Mutating a minibinder against a putative pre-16S rRNA nuclease

The target is a putative pre-16S rRNA nuclease from the Terrabacteria group.

Target sequence: MRVLAVDVGSVRTGLAISDELGILASPLPALHRTESIRKDARAIAETADRLKAERIVVGLPVGLDGTEGPAATMAREMAERISRYTRIPVVLHDERWTTVEAAERLREAGLDSRRARRVVDSQAAAVLLESYLETARQITPEDAGAP

Starting binder sequence: NDEREFRRFVRRMRRIYRKYFLRGDADELIKKLEQLVKKYKKIAEEEGGEVYERIYKIADKLVEKAKKYRKARQ

Co-folded model of the target and the binder:
Amino acid sequence: MRVLAVDVGSVRTGLAISDELGILASPLPALHRTESIRKDARAIAETADRLKAERIVVGLPVGLDGTEGPAATMAREMAERISRYTRIPVVLHDERWTTVEAAERLREAGLDSRRARRVVDSQAAAVLLESYLETARQITPEDAGAP
Amino acid sequence: NDEREFRRFVRRMRRIYRKYFLRGDADELIKKLEQLVKKYKKIAEEEGGEVYERIYKIADKLVEKAKKYRKARQ
Repeated sequence: MRVLAVDVGSVRTGLAISDELGILASPLPALHRTESIRKDARAIAETADRLKAERIVVGLPVGLDGTEGPAATMAREMAERISRYTRIPVVLHDERWTTVEAAERLREAGLDSRRARRVVDSQAAAVLLESYLETARQITPEDAGAP
Repeated sequence: NDEREFRRFVRRMRRIYRKYFLRGDADELIKKLEQLVKKYKKIAEEEGGEVYERIYKIADKLVEKAKKYRKARQ
């Protein structure tokens, strides 16, 4: 299953796409936020359609104690608005640790701080996508065999 | 333990992909993926097991994608 992951930020929206097997997560160029969440949601839906994604996963930034704040409200609104522009299913996925993990990956790869800043948003989306794919694989009946 | 073997393969593939994709080292990515295809194809042929056939077929498809990625960057 090809999945598009969406990491909603205040300035940029991070994106990542999986292969059709749901194994690898590839970072995509981030989208700049506009003054219109509607325009932002349409751009994400159009990206998902163009890449032939079969599911869109929007990161839900909850606090470490499980509480939701303004960022979670924005993510939920973005997910709702994306669903108005595509028939592709849109789901939310917990992303408490994605930014920390993304930063670690960039350090391990040896990128300098300038290069790291250019890709960190989409690397966070790739971490989100890998987390989702791992969870979905444990639940997907099709991987257990067909009747 | 076929599910355990498959999850181990997925985690190994992701580590290889992240390391060499971020570095822009498509040649090493392809080399490492091809080594996995050879390894698991040999295991499937010698010992059998549906999981090992599944693994090397997936790895082979990922090799083809990595080669397309390298070509697009040249």

All structures and binding effects here come from computation, not from measurement.

What happens when the starting binder takes F6→D and R18→Q, both in its first helix?

Prediction: a large loss. The mutant cannot be placed reliably on the target. Binder F6 only grazes target I23, but R18 forms a salt bridge with target E130, which neutral glutamine cannot reproduce. That is a plausible cause, though the new aspartate may contribute. The starting design remains the incumbent, the best so far.

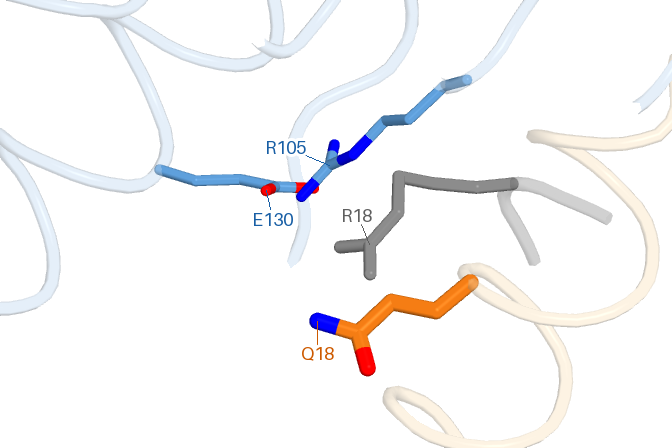
R18→Q near target R105 and E130, with the old side chain in gray, the new one in orange and target residues in blue. Only one of the repeated predictions is pictured each time, with dashes for its possible hydrogen bonds; some don't hold up in repeat predictions, and the text doesn't count them.

How do Y17→F and L22→F fare, further along that helix?

Prediction: the loss is large, and no dependable binding mode emerges. Phenylalanine lacks the hydroxyl that lets binder Y17 hydrogen-bond to target S26. It also changes the shape of position 22, where leucine nestles against target R105, L106, A109 and Q123. Either mutation could be responsible.

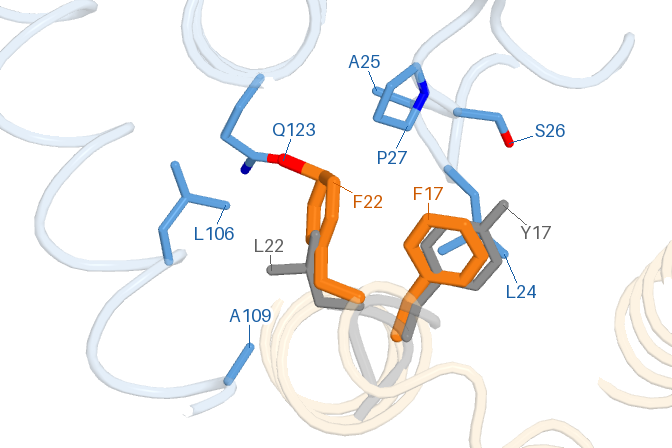
L22→F and Y17→F beside target L24 to P27, L106, A109 and Q123.

What about Y17→H and L22→W at the same positions?

Prediction: a gain. The binder shifts, and H17 keeps tyrosine's contacts with target L24 and S26 while adding a hydrogen bond to the target's A25 backbone. Binder W22 hydrogen-bonds to that backbone too and spreads across target P27, A109, Q123, A126, V127 and E130. Rings that can donate hydrogen bonds may suit this exposed stretch of backbone. Both mutations enter the incumbent.

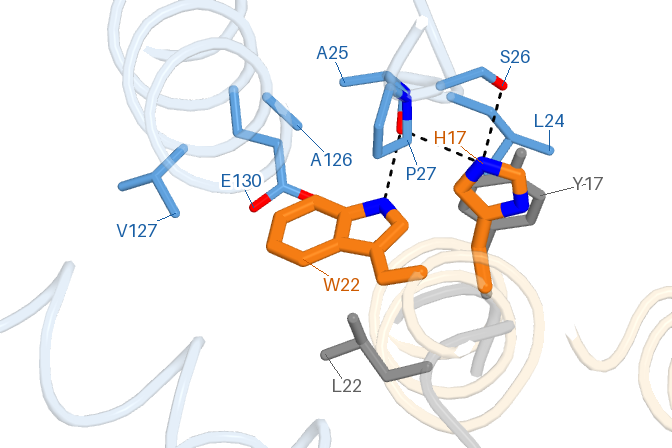
L22→W and Y17→H with target L24 to P27, A126, V127 and E130.

Do K38→E in the second helix and E64→A in the third make a difference?

Prediction: essentially no change. Neither position has a lasting contact with the target before or after, which probably explains why the altered charges are tolerated. The incumbent stays.

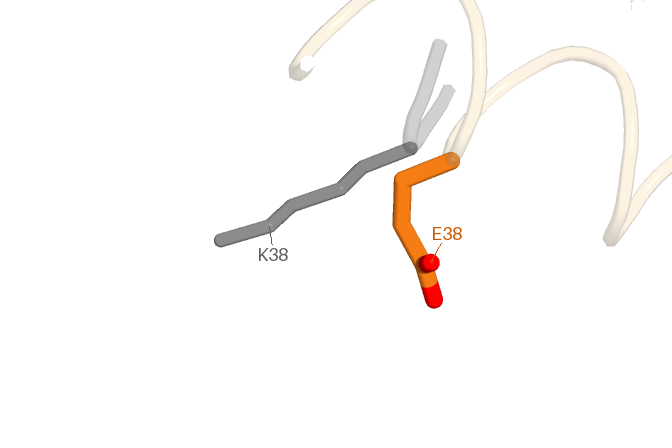
K38→E, with no target residue near enough to draw.

What comes of pairing H17→K with L62→I in the third helix?

Prediction: this mutant suffers a large loss and has no convincing fit. Flexible lysine replaces the ring that hydrogen-bonds to target A25 and S26, while isoleucine moves the branch point of a side chain resting on target D19, I23 and L24. Both original residues touch target L24, so the pair may disturb the grip on that loop.

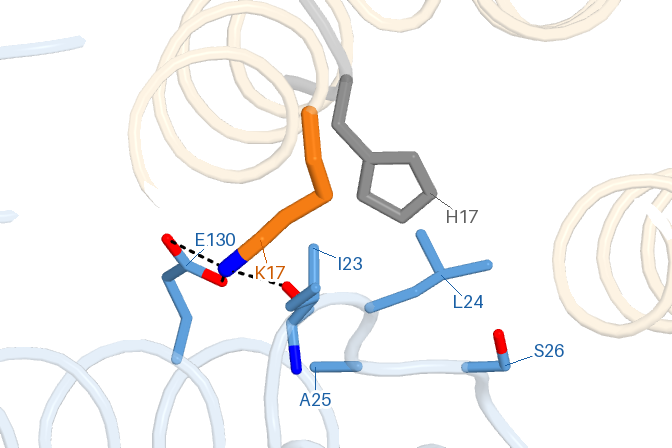
H17→K near target I23 to S26 and E130.

How does the binder respond to M13→V in the first helix and I43→L in the second?

Prediction: a loss. The shorter valine still reaches target L24, and binder position 43 stays out of the interface. Elsewhere, binder H17 and W22 lose their hydrogen bonds to target S26 and A25, respectively, and binder R18 loses a salt bridge to target E108. The effect seems indirect and cannot be assigned to either mutation.

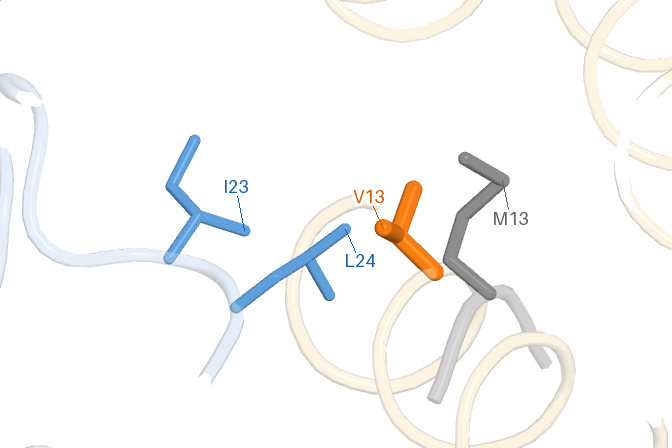
M13→V beside target I23 and L24.

What if K19→F and Y69→F put phenylalanines into the first and third helices?

Prediction: the result is a loss. Binder K19 only brushes target E108, whereas F19 leans on target A109; position 69 makes no stable contact either way. Meanwhile, binder W22 gives up target A109 and its backbone hydrogen bond to target Q123, and R18's bridge to target E108 disappears. The new contact may come at its neighbours' expense.

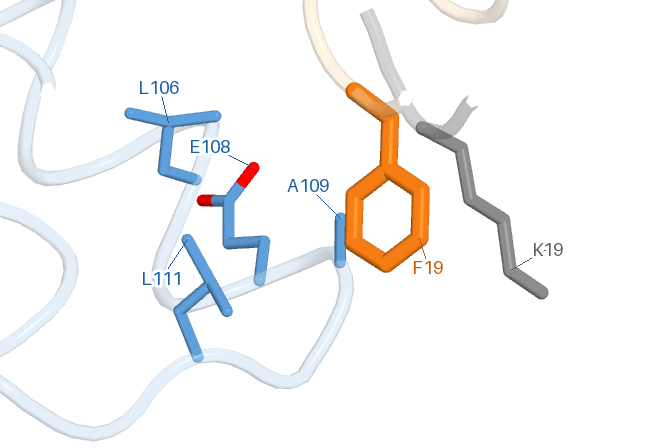
K19→F near target L106, E108, A109 and L111.

Where do R18→K and the third-helix mutation I58→D lead?

Prediction: to a large loss, with no trustworthy arrangement of the complex. Lysine keeps the charge of binder R18 but lacks the broad, forked tip that bridges target E108 and E130. Aspartate puts a charge where binder I58 meets the hydrophobic target L21. Both are plausible liabilities.

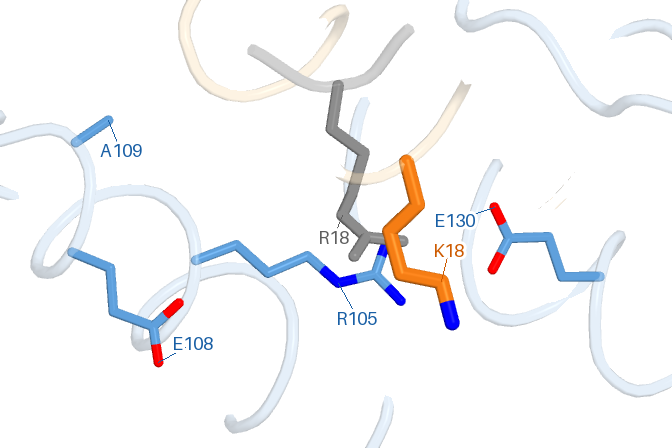
R18→K with target R105, E108, A109 and E130.

And if R18→K comes with R23→Q, in the first helix, instead?

Prediction: again a large loss. Binder K18 pairs with target E134 in place of E108 and E130, and Q23 drops arginine's contact with target A109. Binder H17 and W22 also lose contacts along target A25 to P27. Every mutant replacing R18 has fared badly, suggesting that arginine matters here, although none changes it alone.

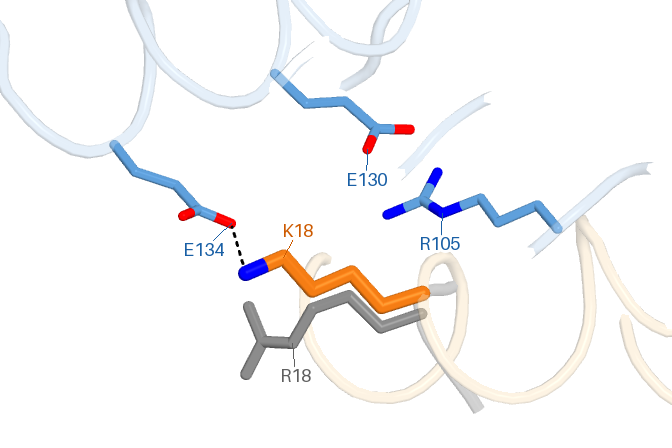
R18→K near target R105, E130 and E134, with the old binder laid onto the new pose.

What is the effect of R14→I together with I58→T?

Prediction: a loss follows, and the binder moves on the target. In the first helix, R14 hydrogen-bonds to the backbone of target G22 and I23, which an isoleucine side chain cannot do. Binder T58, smaller and more polar than isoleucine, only skims target L21. Both mutations appear to loosen the hold on the same loop.

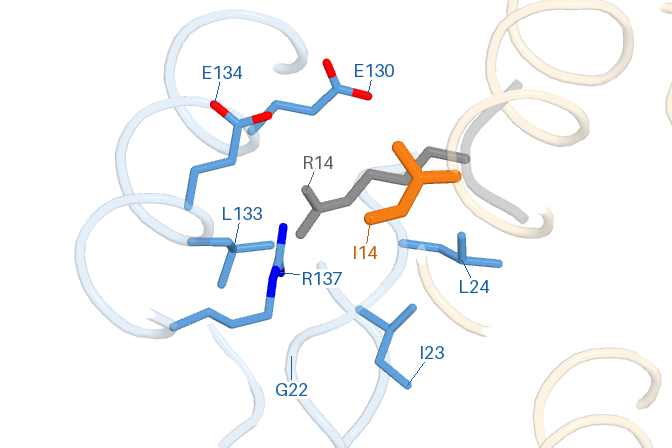
R14→I among target G22 to L24, E130, L133, E134 and R137.

How do adjacent lysines, from M13→K and R14→K, work out?

Prediction: they bring a large loss and leave the binder's placement uncertain. Lysine 13 puts a charge where methionine lies against hydrophobic target L24, and lysine 14 may be unable to match arginine's hydrogen bonds to the target backbone.

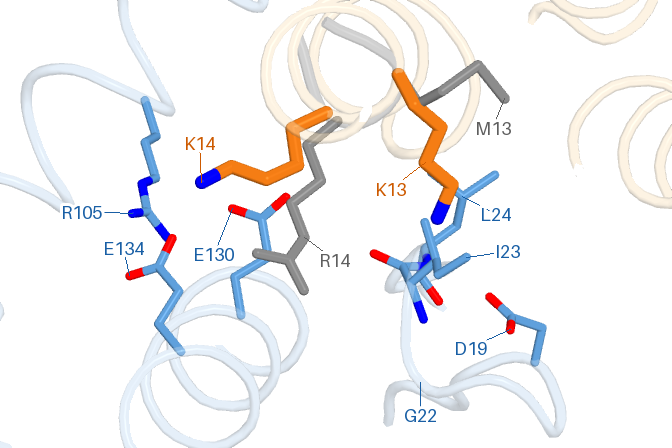
R14→K and M13→K laid onto the earlier design's pose, near target residues including G22, I23, L24 and E134.

What does M13→V do when its partner is R54→K in the third helix?

Prediction: this pair yields a gain. Binder R54 has no persistent target contact, but K54 rests against target P141 and hydrogen-bonds to its backbone. Binder V13 touches target I23 as well as L24, and binder F6 reaches target A144. Since M13→V also appears in a losing mutant, K54 is the likelier contributor, though neither is tested alone. This mutant becomes the incumbent.

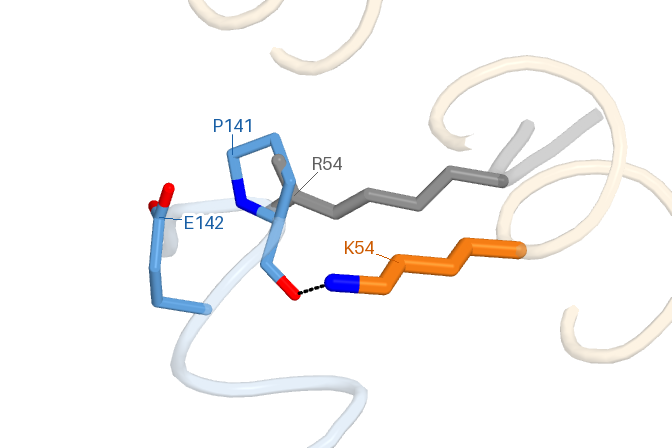
R54→K beside target P141 and E142.

What happens when F6→I is combined with K19→F?

Prediction: a gain. The smaller I6 keeps target I139 and P141 while releasing T140 and A144, and binder E3 and V10 now reach target P141 and I139, respectively. Position 19 trades target A109 for G110 and L111, a reasonable surface for an aromatic ring. Given its earlier loss, K19→F may depend on context, or I6 may supply the benefit. Both are carried forward.

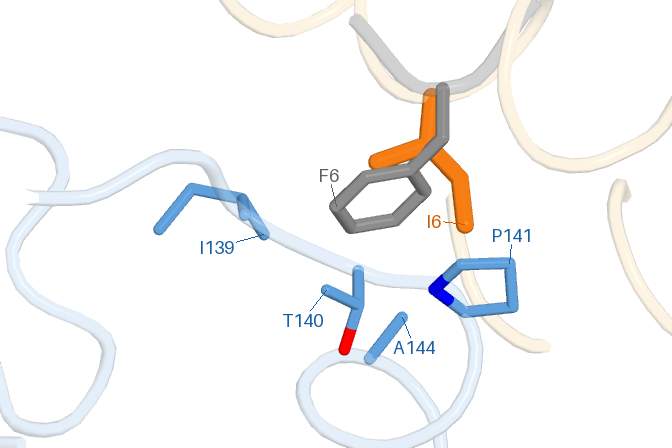
F6→I with target I139, T140, P141 and A144.

How does the reversal I6→F fare alongside K61→R in the third helix?

Prediction: it comes out as a large loss. Binder F6 recovers target T140 and A144, and R61 preserves lysine's salt bridge with target E20. However, binder V10 loses target I23, R14 loses its salt bridge with target E134, and R18 leaves target L106. Bulkier side chains may fit locally while unsettling the first helix.

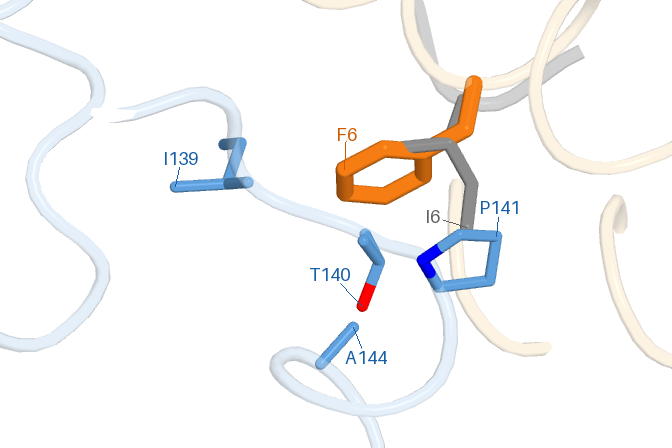
I6→F with target I139, T140, P141 and A144.

What if K61→R is paired with L36→V in the second helix?

Prediction: here too the loss is large. Position 36 makes no regular target contact and R61 still pairs with target E20, yet R14's bridge to target E134 vanishes again, and binder V13 loses target L24. The repeat casts suspicion on R61, although its own contact offers no explanation and V36 could affect the binder's fold.

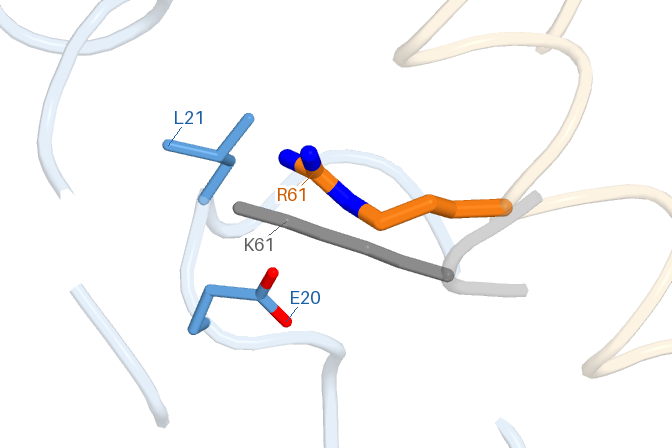
K61→R next to target E20 and L21.

What do D2→F and R23→M do at opposite ends of the first helix?

Prediction: a large loss. Locally, both look attractive: F2 settles against target T140 and P141, while M23 removes a positive charge near target R115 and meets target L111 and V119. But binder I6 and V10 lose target P141 and I139, respectively. Those exchanges do not clearly explain so large a setback.

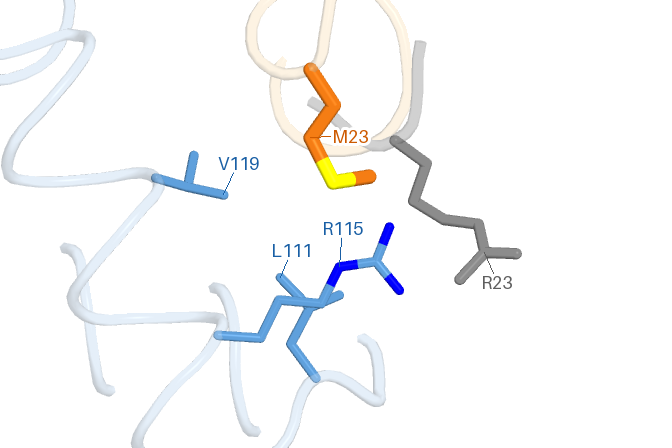
R23→M near target L111, R115 and V119.

How does a mutant with F19→L and K61→N compare?

Prediction: it shows a large loss. Binder L19 touches target E108 rather than G110 and L111, and neutral N61 cannot keep the salt bridge with target E20. Binder V10 also loses target I23 and I139. Either mutation might cause the damage, and neither is kept.

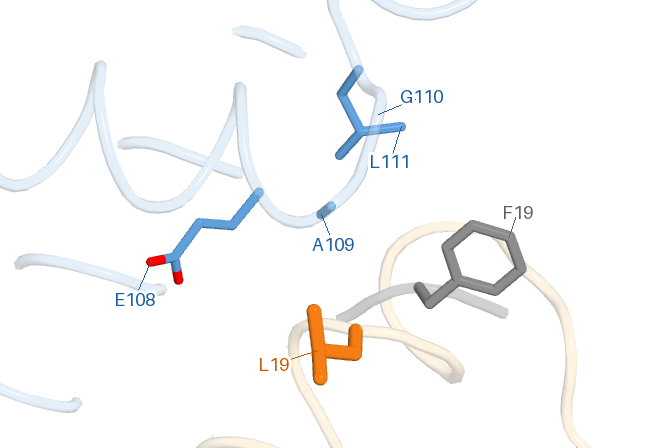
F19→L beside target E108, A109, G110 and L111.

The best design overall carries F6→I, M13→V, Y17→H, K19→F, L22→W and R54→K. It is a large predicted gain over the start, with a confidently modelled interface.

Final binder sequence: NDEREIRRFVRRVRRIHRFYFWRGDADELIKKLEQLVKKYKKIAEEEGGEVYEKIYKIADKLVEKAKKYRKARQ

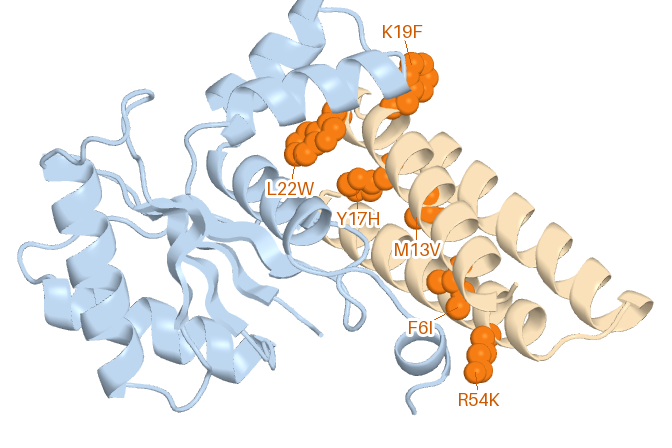
The final complex, with the target in pale blue, the binder in pale orange and side chains that differ from the start as orange spheres.

For this target, the predictions favor a binder whose first and third helices cover target L21, I23 and L24 with hydrophobic side chains, here V10, V13, I58 and L62. They favor histidine at binder position 17, against target L24, together with tryptophan at 22, spanning target P27, L106, V119, Q123 and A126. The early hydrogen bonds of these rings are absent from the final model, so their shape may matter more. At the edges, binder I6 and K54 engage the target between I139 and G145, and binder F19 covers target G110 and L111.

The preferred polar anchors are arginine at binder position 14, for the target's G22 and I23 backbone and E134, arginine at 18 for target E130 and E134, and lysine at 61 for target E20. Since mutations come in pairs, these individual preferences are inferences. The predictions argue against putting charges at binder positions 13 and 58, treating lysine and arginine as interchangeable, and adding hydrophobic contacts at the edges when established ones are lost in return.